Side-chain substitutions in a nanobody against a Yersiniaceae membrane protein

The surface covered by this nanobody, on a membrane protein from Yersiniaceae, combined a helical patch of leucine and methionine with neighbouring strands and loops bearing aromatic and charged side chains. All structures and effects described here came from computation, and none was measured in an experiment.

Target sequence: MPFFYLQIRKNHLTLKNLDSQKVVSGTANFSTERLLIGEFFIAEACLYPLVSQVLPGFINQLKRRCLRTHILIHAQEMLEGGVSQVEQRIMREFTVPSFPKGYHSLYAAPQTLSDDAVKRIILMGSETLLTAADLKI

Starting nanobody sequence: QVQLQESGGGLVQPGGSLRLSCAASGFTSSDAIMSWVRQAPGEGREWVSSIITSDGSTYYADSVKGRFTIARDNVKNTLYLLMDSLKSDDTAVYYCARKDLPRARLSWGQGTQVTVSS

Here is the predicted structure of the unmutated complex.
């Protein structure tokens, strides 16, 4: 079951497959002055083509829809005042077309995580957003 | 409703051993991630170990590798943490957690205290 690390910065997505170490990134105008993910469908369209670049070439579209995955969704910017439940929902939902069988974990902090830290957060699990204050990493 | 009950904690000397148990009931899916997570006073939660029920894969924090063993009894629906070579740094409340797949519902036990002190 593959592990993915999705980093969200202003108008920028980075996706890493922790099993293969492949890293890809994309940019699009999905952030606004107030929301990291403000333009929902632009963020969806930015992420979707990145997934094929981090999966083995033999994973076709049908297999991708059935593939169970673990995904850490990590908001790294626009963290002032915390991340609302609406924003947390949006961060999960824009990934659904890309990872329809994805098991999501959410994390909000400015620092990029090591592969081991990403796996620890995914495996520990949470229904809610995690921050550095919630964890001893 | 998933219910988790930890037991087996206590006071032990450095170098000692303990076995923690977590009895699980009320889940509707056999697919889960089961974990041990610990928390010392004034600190954040620290992931210790996990097992993925579908394939039996086990994962350990670097701080416990070689000393702790996670195991399951599928018949009894019980998760174990076998802790050897205990150190004072292992002193914490140990929680059992179950993340039911695919709905990703997370359940926690009440915790069991482990104290490593001479």
């Amino acid at each position: 079951m593959p592990f993915f690390y999705l980093q969200i910065r202003k108008n920028h997505l980075t996706l890493k497959n922790l099993d293969s170490q492949k890293v890809v990134s994309g940019t699009a105008n999905f952030s606004t002055e107030r929301l990291l993910i403000g333009e929902f469908f632009i963020a969806e369209a930015c992420l979707y083509p990145l997934v094929s670049q981090v999966l083995p070439g033999f994973i076709n579209q049908l297999k991708r829809r059935c593939l169970r995955t673990h995904i850490l969704i990590h908001a790294q910017e626009m963290l002032e005042g915390g991340v609302s439940q609406v924003e947390q929902r949006i961060m999960r939902e824009f990934t659904v077309p890309s990872f329809p069988k994805g098991y999501h974990s959410l994390y909000a902090a400015p620092q990029t995580l090591s592969d081991d830290a990403v796996k620890r957060i995914i495996l520990m699990g949470s229904e809610t957003l995690l921050t550095a204050a919630d964890l001893k990493i | 409703q998933v219910q988790l009950q930890e037991s087996g904690g206590g006071l032990v000397q450095p170098g000692g051993s303990l076995r923690l148990s977590c009895a699980a009931s009320g889940f509707t899916s056999s697919d889960a991630i089961m974990s041990w997570v610990r928390q010392a006073p004034g600190e954040g939660r620290e992931w210790v170990s996990s097992i993925i029920t579908s394939d039996g894969s086990t994962y350990y924090a670097d701080s416990v590798k070689g000393r702790f063993t996670i195991a399951r009894d599928n018949v009894k629906n019980t998760l174990y943490l076998l802790m050897d070579s205990l150190k004072s740094d292992d002193t914490a409340v140990y929680y059992c957690a179950r993340k039911d797949l695919p709905r990703a519902r997370l359940s926690w036990g009440q915790g069991t205290q482990v104290t490593v002190s001479s």

Residues were numbered sequentially along each chain, without an antibody numbering scheme. In the starting model, the nanobody framework lay across the helical patch, with Trp47 against target Arg120, Leu123 and Met124, and Val37 against target Met124. Among the complementarity-determining regions (CDRs), CDR1 reached target Arg68, His70 and Leu123, CDR2 also met Leu123, and CDR3 touched target Tyr103 and the loop from Gly125 to Glu127. Each round made one substitution in the incumbent, the best design so far, and was judged against it.

Round 1 introduced Leu106→Phe in CDR3, and predicted affinity increased greatly. Leucine had rested on target Gly125, Ser126 and Glu127, with a hydrogen bond from its backbone to Glu127. Phenylalanine covered the same residues without that bond, while binder Lys99 gained a hydrogen bond to the backbone of target His104. A flat ring may have suited this loop because glycine leaves the main chain exposed. The variant became the incumbent.

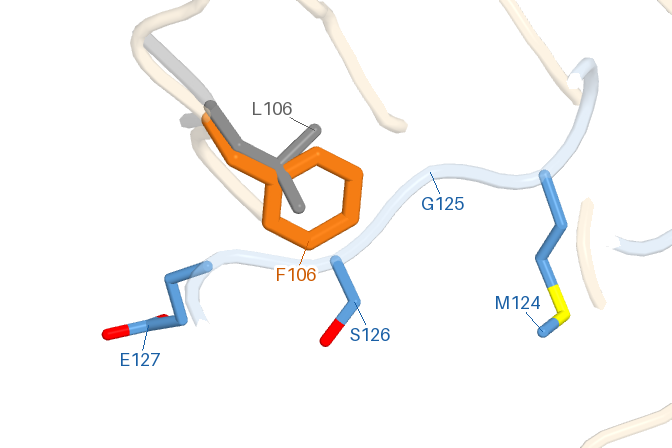
Leu106→Phe beside target Met124 to Glu127, with the old side chain in gray, the new one in orange and target residues in blue. The close-ups each come from a single predicted structure, whose polar contacts are dashed; some don't hold up in repeat predictions, and the text doesn't count them.

In round 2, Pro102→Val in CDR3 was predicted to be beneficial. Proline had only grazed target Tyr103, and valine made similarly faint contact with target Arg68. Nearby, binder Leu101 came to lie against target His70, and the bond from binder Lys99 to target His104 disappeared. The benefit was probably indirect, with the removal of proline's backbone constraint letting the loop settle differently. Val102 was carried forward with Phe106.

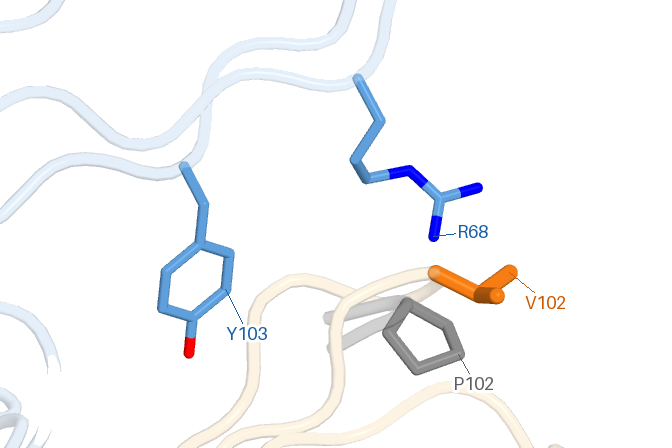
Pro102→Val with target Arg68 and Tyr103.

Round 3 tested Phe106→Ser, which decreased predicted affinity. Serine formed hydrogen bonds to the backbone of target Gly125 and Glu127, but of the ring's packing along that loop it preserved only the contact with Glu127. The new bonds apparently did not repay the lost surface, perhaps because polar groups must give up water before they can pair.

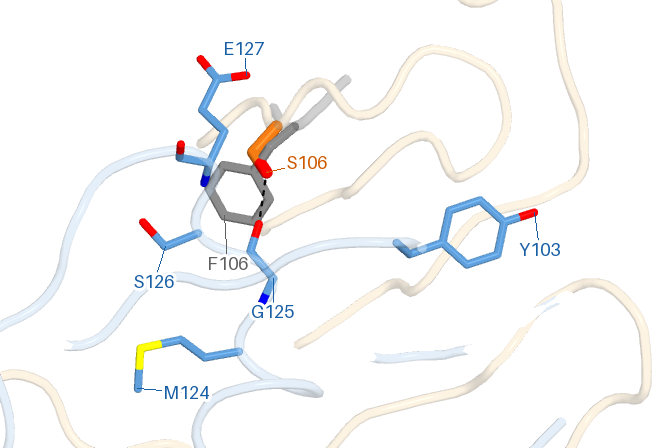
Phe106→Ser with target Tyr103 and Met124 to Glu127.

With Lys99→Asp in CDR3, round 4 produced a design far less likely to bind, by the model. Lysine had lain against target Tyr103 and donated hydrogen bonds to target Ser105 and the backbone of Ile122. With aspartate, the nanobody could not be placed reliably on the target. A short, negative side chain cannot donate those bonds and would plausibly be unwelcome near backbone carbonyl oxygens.

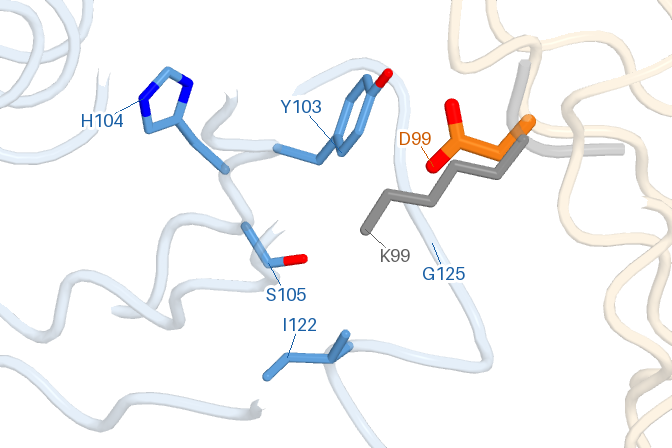
Lys99→Asp with target Tyr103, His104, Ser105, Ile122 and Gly125.

Round 5 tried Lys99→Met, and the substitution was predicted to be neutral. Methionine kept the contact with target Tyr103 but gave up lysine's hydrogen bonds. Binder Leu101 meanwhile left Tyr103 and formed a hydrogen bond from its backbone to target Arg68. The positive charge at position 99 therefore seemed dispensable when a slender, flexible chain took its place. The incumbent retained lysine.

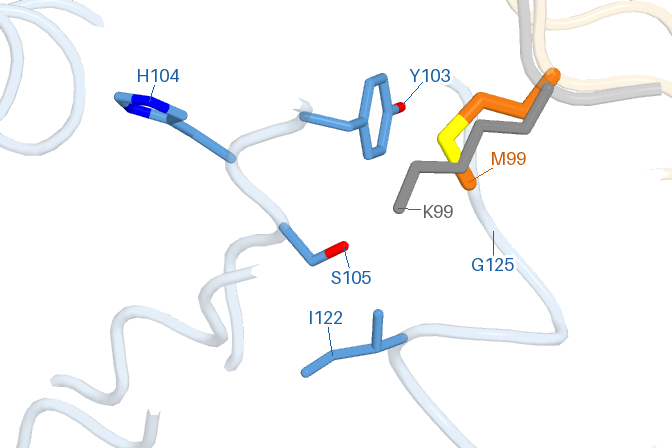
Lys99→Met among target Tyr103, His104, Ser105, Ile122 and Gly125.

In round 6, Ala97→Gly at the base of CDR3 was predicted to be deleterious. Alanine had made light contact with target Met124, whereas glycine had no lasting contact with the target. So small a contact hardly explained the result alone. Removing the methyl group may also have loosened the base of the loop, since glycine allows the backbone more freedom.

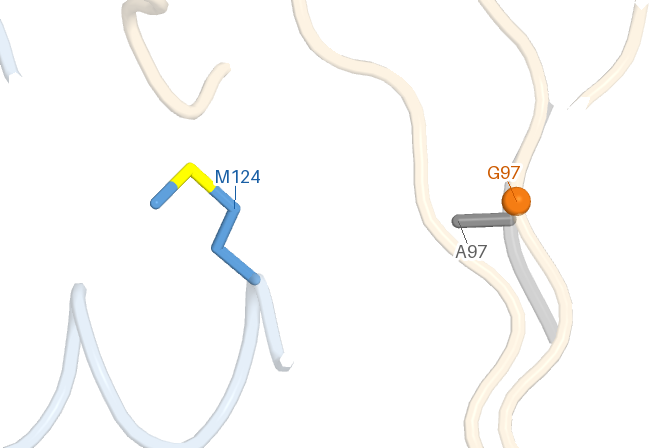
Ala97→Gly beside target Met124.

Lys99→Tyr followed in round 7, and predicted affinity fell sharply. Tyrosine merely brushed target His104 and reproduced none of lysine's interactions with target Tyr103, Ser105 and Ile122. Binder Leu101 also lost its contact with target His70. The rigid ring probably could not follow the path of the lysine chain and disturbed the neighbouring part of CDR3.

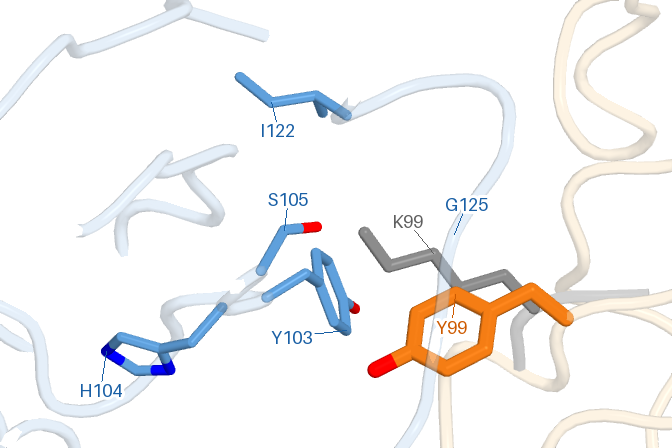
Lys99→Tyr with target Tyr103, His104, Ser105, Ile122 and Gly125.

Round 8 made Ala104→Gln in CDR3, leaving predicted affinity essentially unchanged. Both side chains leaned on target Tyr103, and the amide found no hydrogen-bonding partner on the target. The extra atoms appeared to add little to what a methyl group already supplied, and alanine stayed.

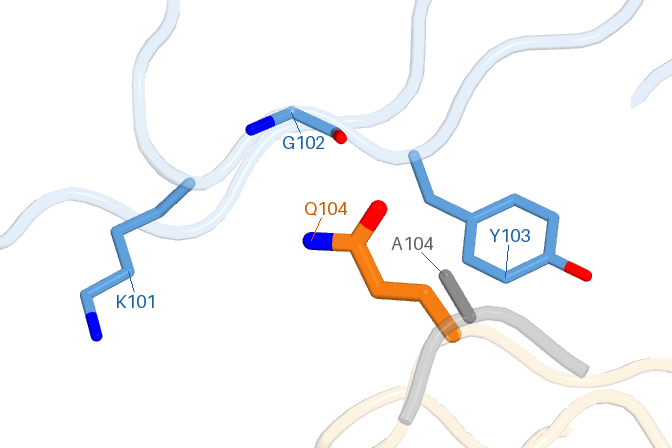
Ala104→Gln near target Lys101, Gly102 and Tyr103.

The substitution in round 9, Lys99→Trp, made the nanobody less likely to bind, by the model. Lysine's packing and hydrogen bonds gave way to glancing contacts with target Tyr103, His104 and Ser126. As with tyrosine, a bulky ring seemed unable to seat itself here, although the contacts did not explain why the larger tryptophan cost less.

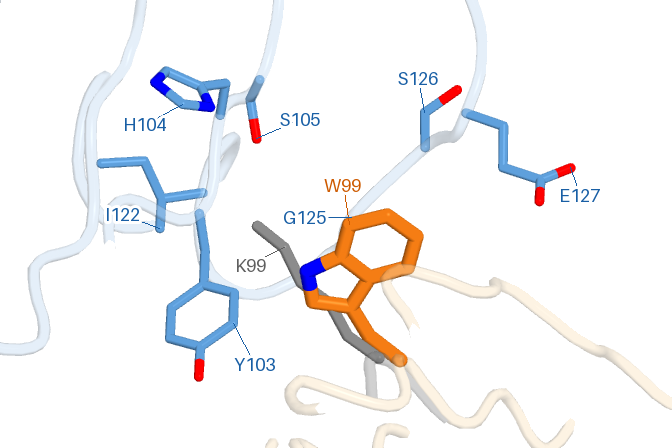
Lys99→Trp with target Tyr103 to Ser105, Ile122 and Gly125 to Glu127.

Round 10 applied Phe106→Leu, now in the presence of Val102, and the change was predicted to be strongly deleterious. Leucine recovered the hydrogen bond from its backbone to target Glu127 and lay against Ser126 and Glu127, but it no longer covered target Gly125. Because leucine cost more than serine had, hydrophobicity alone was unlikely to account for the preference for phenylalanine. The shape of the ring was the more plausible reason.

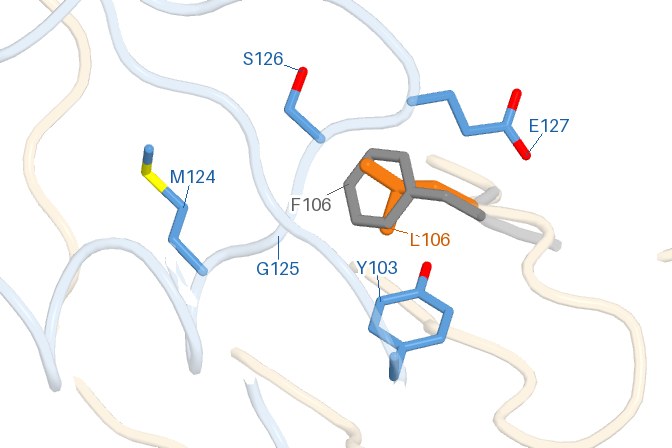
Phe106→Leu with target Tyr103 and Met124 to Glu127.

In round 11, Ile33→Phe in CDR1 lowered predicted affinity. Both residues sat against target His70 and Leu123, so the contacts offered no clear explanation. One possibility was that the branched isoleucine already filled the available space, leaving a ring to add bulk without reaching a new partner.

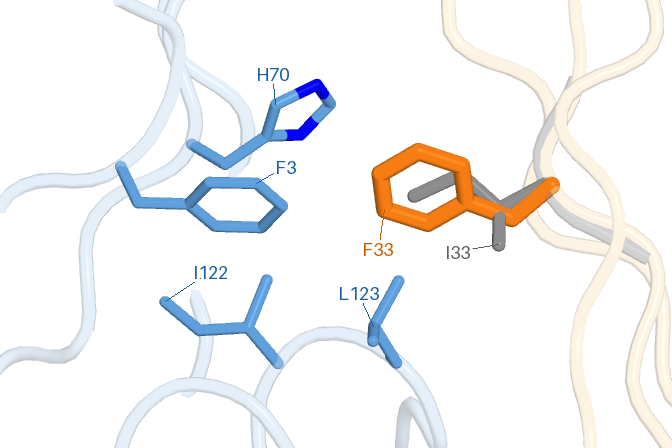
Ile33→Phe among target Phe3, His70, Ile122 and Leu123.

Round 12 moved to CDR2 with Ser50→Met, which brought a large decrease in predicted affinity. The small serine had fitted directly against target Leu123, and the methionine variant yielded no dependable model of the complex. Binder Trp47 and Tyr59 also bordered that leucine, so there was probably little room for a longer side chain.

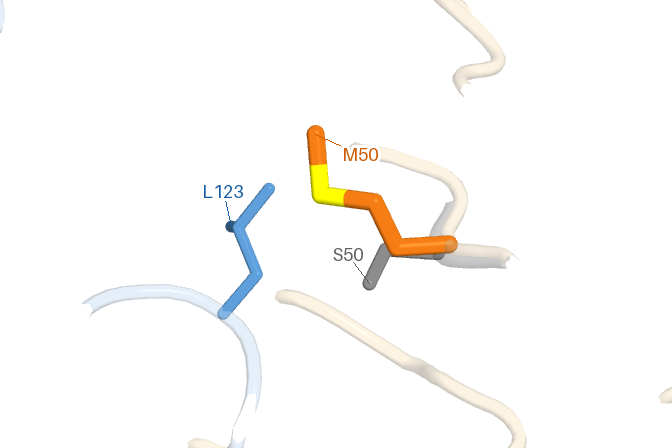
Ser50→Met beside target Leu123.

Phe106→Asn, in round 13, was predicted to be deleterious. Asparagine behaved much as leucine had, touching target Ser126 and Glu127 and bonding through its backbone to Glu127 while leaving Gly125 uncovered. That backbone bond again seemed a poor exchange for the broad face of an aromatic ring.

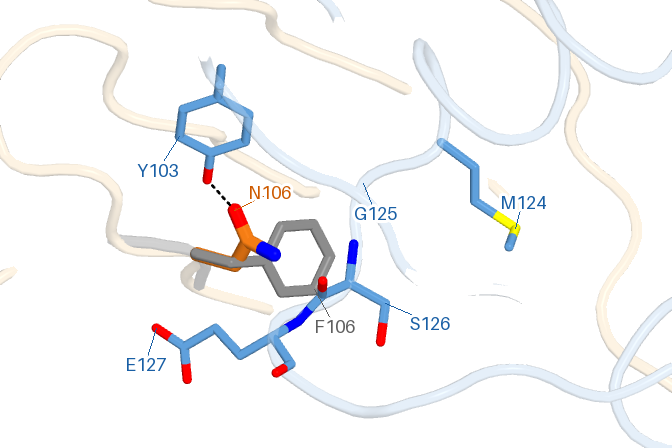
Phe106→Asn with target Tyr103 and Met124 to Glu127.

Round 14 examined Ser50→Tyr, and by the model the variant was much less likely to bind. Where serine had allowed a close approach to target Leu123, tyrosine left the binding arrangement uncertain. A flexible chain and a rigid, hydroxyl-bearing ring had now fared alike at this position, which pointed to size as the likely common cause.

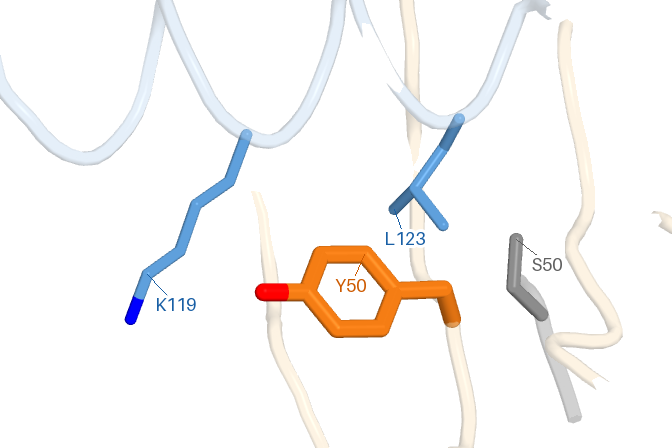
Ser50→Tyr near target Lys119 and Leu123.

In round 15, Ala104→Asn had no appreciable effect on predicted affinity. Asparagine exchanged alanine's contact with target Tyr103 for a hydrogen bond to the backbone of target Gly102. Elsewhere, binder Ile33 reached target Tyr103 and the backbone of binder Leu101 bonded to target Arg68, but binder Lys99 lost its bond to target Ser105. These gains and losses may have cancelled, and the incumbent still carried only Phe106 and Val102 as changes.

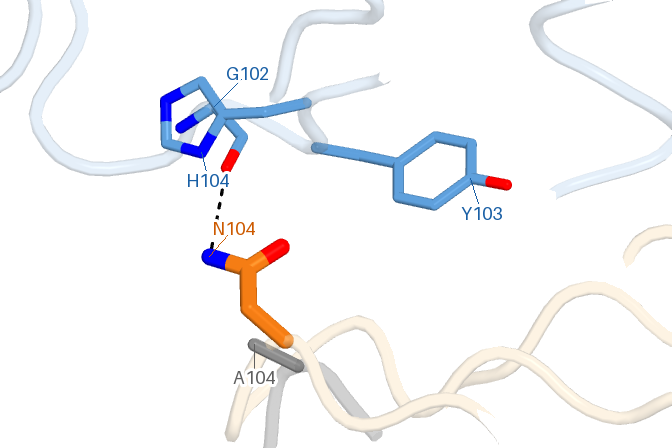
Ala104→Asn near target Gly102, Tyr103 and His104.

Round 16 introduced Lys99→Gln, and predicted affinity increased. Glutamine preserved the contact with target Tyr103 and the hydrogen bond to the backbone of target Ile122. It gave up the bond to target Ser105, but bonded to the backbone of Leu123 and lay against Gly125. Binder Ser54 also gained a hydrogen bond to target Arg68, and binder Leu101 met target Gly102 through both packing and a main-chain hydrogen bond. Glutamine appeared to combine the slender shape tolerated in methionine with a donor well placed for the carbonyls at the end of the target helix. Gln99 joined Val102 and Phe106 in the incumbent.

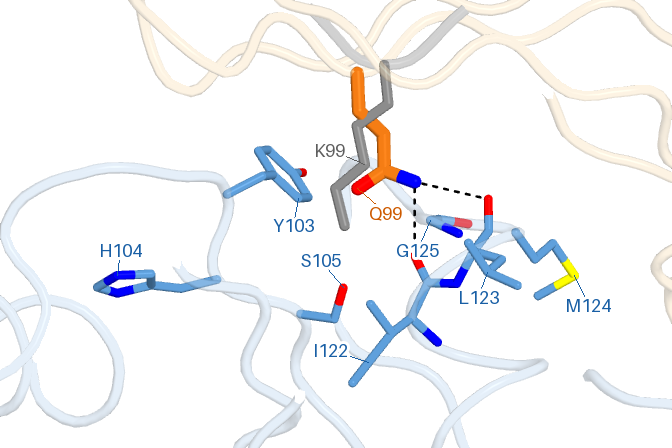
Lys99→Gln with target Tyr103 to Ser105 and Ile122 to Gly125.

Round 17 repeated Phe106→Leu on this new background, where it decreased predicted affinity. The incumbent's ring now reached target Tyr103 as well as Gly125, Ser126 and Glu127. Leucine held on to that loop and added its backbone bond to Glu127, but missed Tyr103. Binder Ser50 also lost a hydrogen bond to the backbone of target Leu123, and binder Ser54 and Leu101 lost their contacts with target Arg68. The ring may thus have helped to position other parts of the interface.

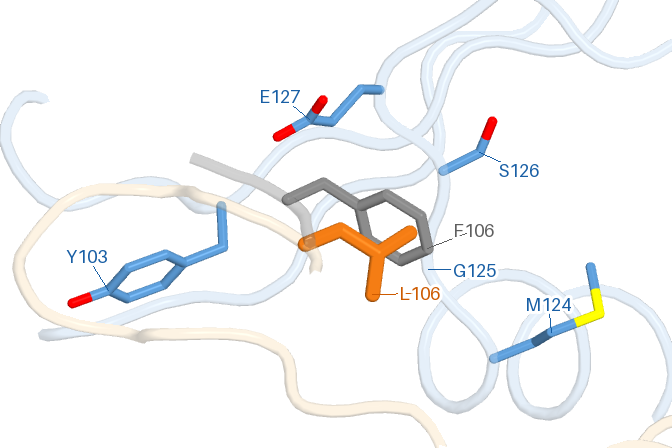
Phe106→Leu in the Gln99 background, with target Tyr103 and Met124 to Glu127.

In round 18, Phe106→Ser on the same background was predicted to be deleterious. Serine formed a hydrogen bond to target Tyr103 and bonded through its backbone to target Glu127, but the ring's packing was gone. Binder Ala104 and Trp108 gained contacts with target Tyr103 and Met124, respectively. Against this, binder Ser54 and Leu101 parted from target Arg68, and Leu101 lost its main-chain bond to target Gly102. Polar contacts again seemed unable to replace the aromatic surface.

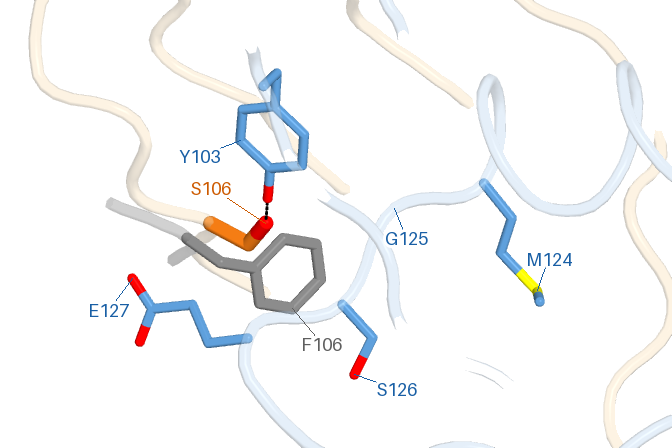
Phe106→Ser in the Gln99 background, with target Tyr103 and Met124 to Glu127.

The best design overall was the incumbent from round 16, which carried Lys99→Gln, Pro102→Val and Leu106→Phe. Its interface was modelled with confidence, and its predicted affinity was far higher than that of the starting design.

Final nanobody sequence: QVQLQESGGGLVQPGGSLRLSCAASGFTSSDAIMSWVRQAPGEGREWVSSIITSDGSTYYADSVKGRFTIARDNVKNTLYLLMDSLKSDDTAVYYCARQDLVRARFSWGQGTQVTVSS

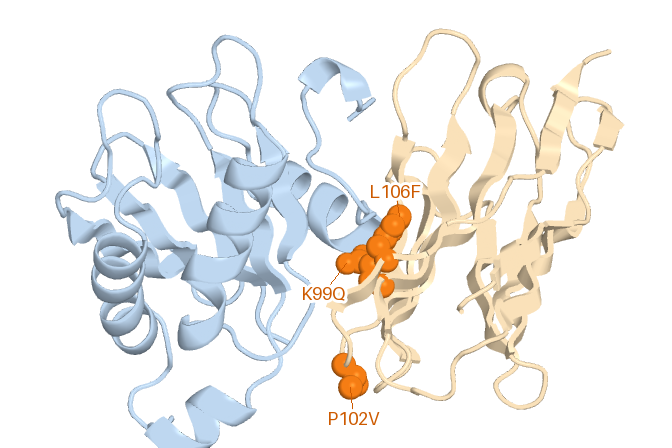
The whole final complex, with the target in pale blue, the nanobody in pale orange and the side chains that differ from the start as orange spheres.

Taken together, the predictions favored a binder that fitted closely around target Leu123 and Met124, using hydrophobic side chains at Val37, Trp47 and Tyr59 and small hydrogen-bonding ones at Ser35 and Ser50. Around this core, binder Asp31 and Glu43 formed salt bridges with target Arg68 and Lys136, respectively, and the backbone of binder Arg45 paired with that of target Asp134 and Lys136. Of these binder positions only 50 was varied, so the roles of the others rested on modelled contacts alone.

In CDR3, the predictions favored an aromatic phenylalanine at 106 to cover target Gly125 to Glu127, and a slender, neutral hydrogen-bond donor, glutamine, at 99 to meet the backbone of target Ile122 and Leu123. Valine was preferred to proline at binder position 102, possibly for its effect on the neighbouring Leu101, while position 104 accepted alanine, glutamine and asparagine about equally. The choices to avoid, by the model, were bulky residues at 50, aspartate or large rings at 99, phenylalanine at 33, glycine at 97, and any exchange of the ring at 106 for leucine or a small polar residue, even when that exchange added hydrogen bonds.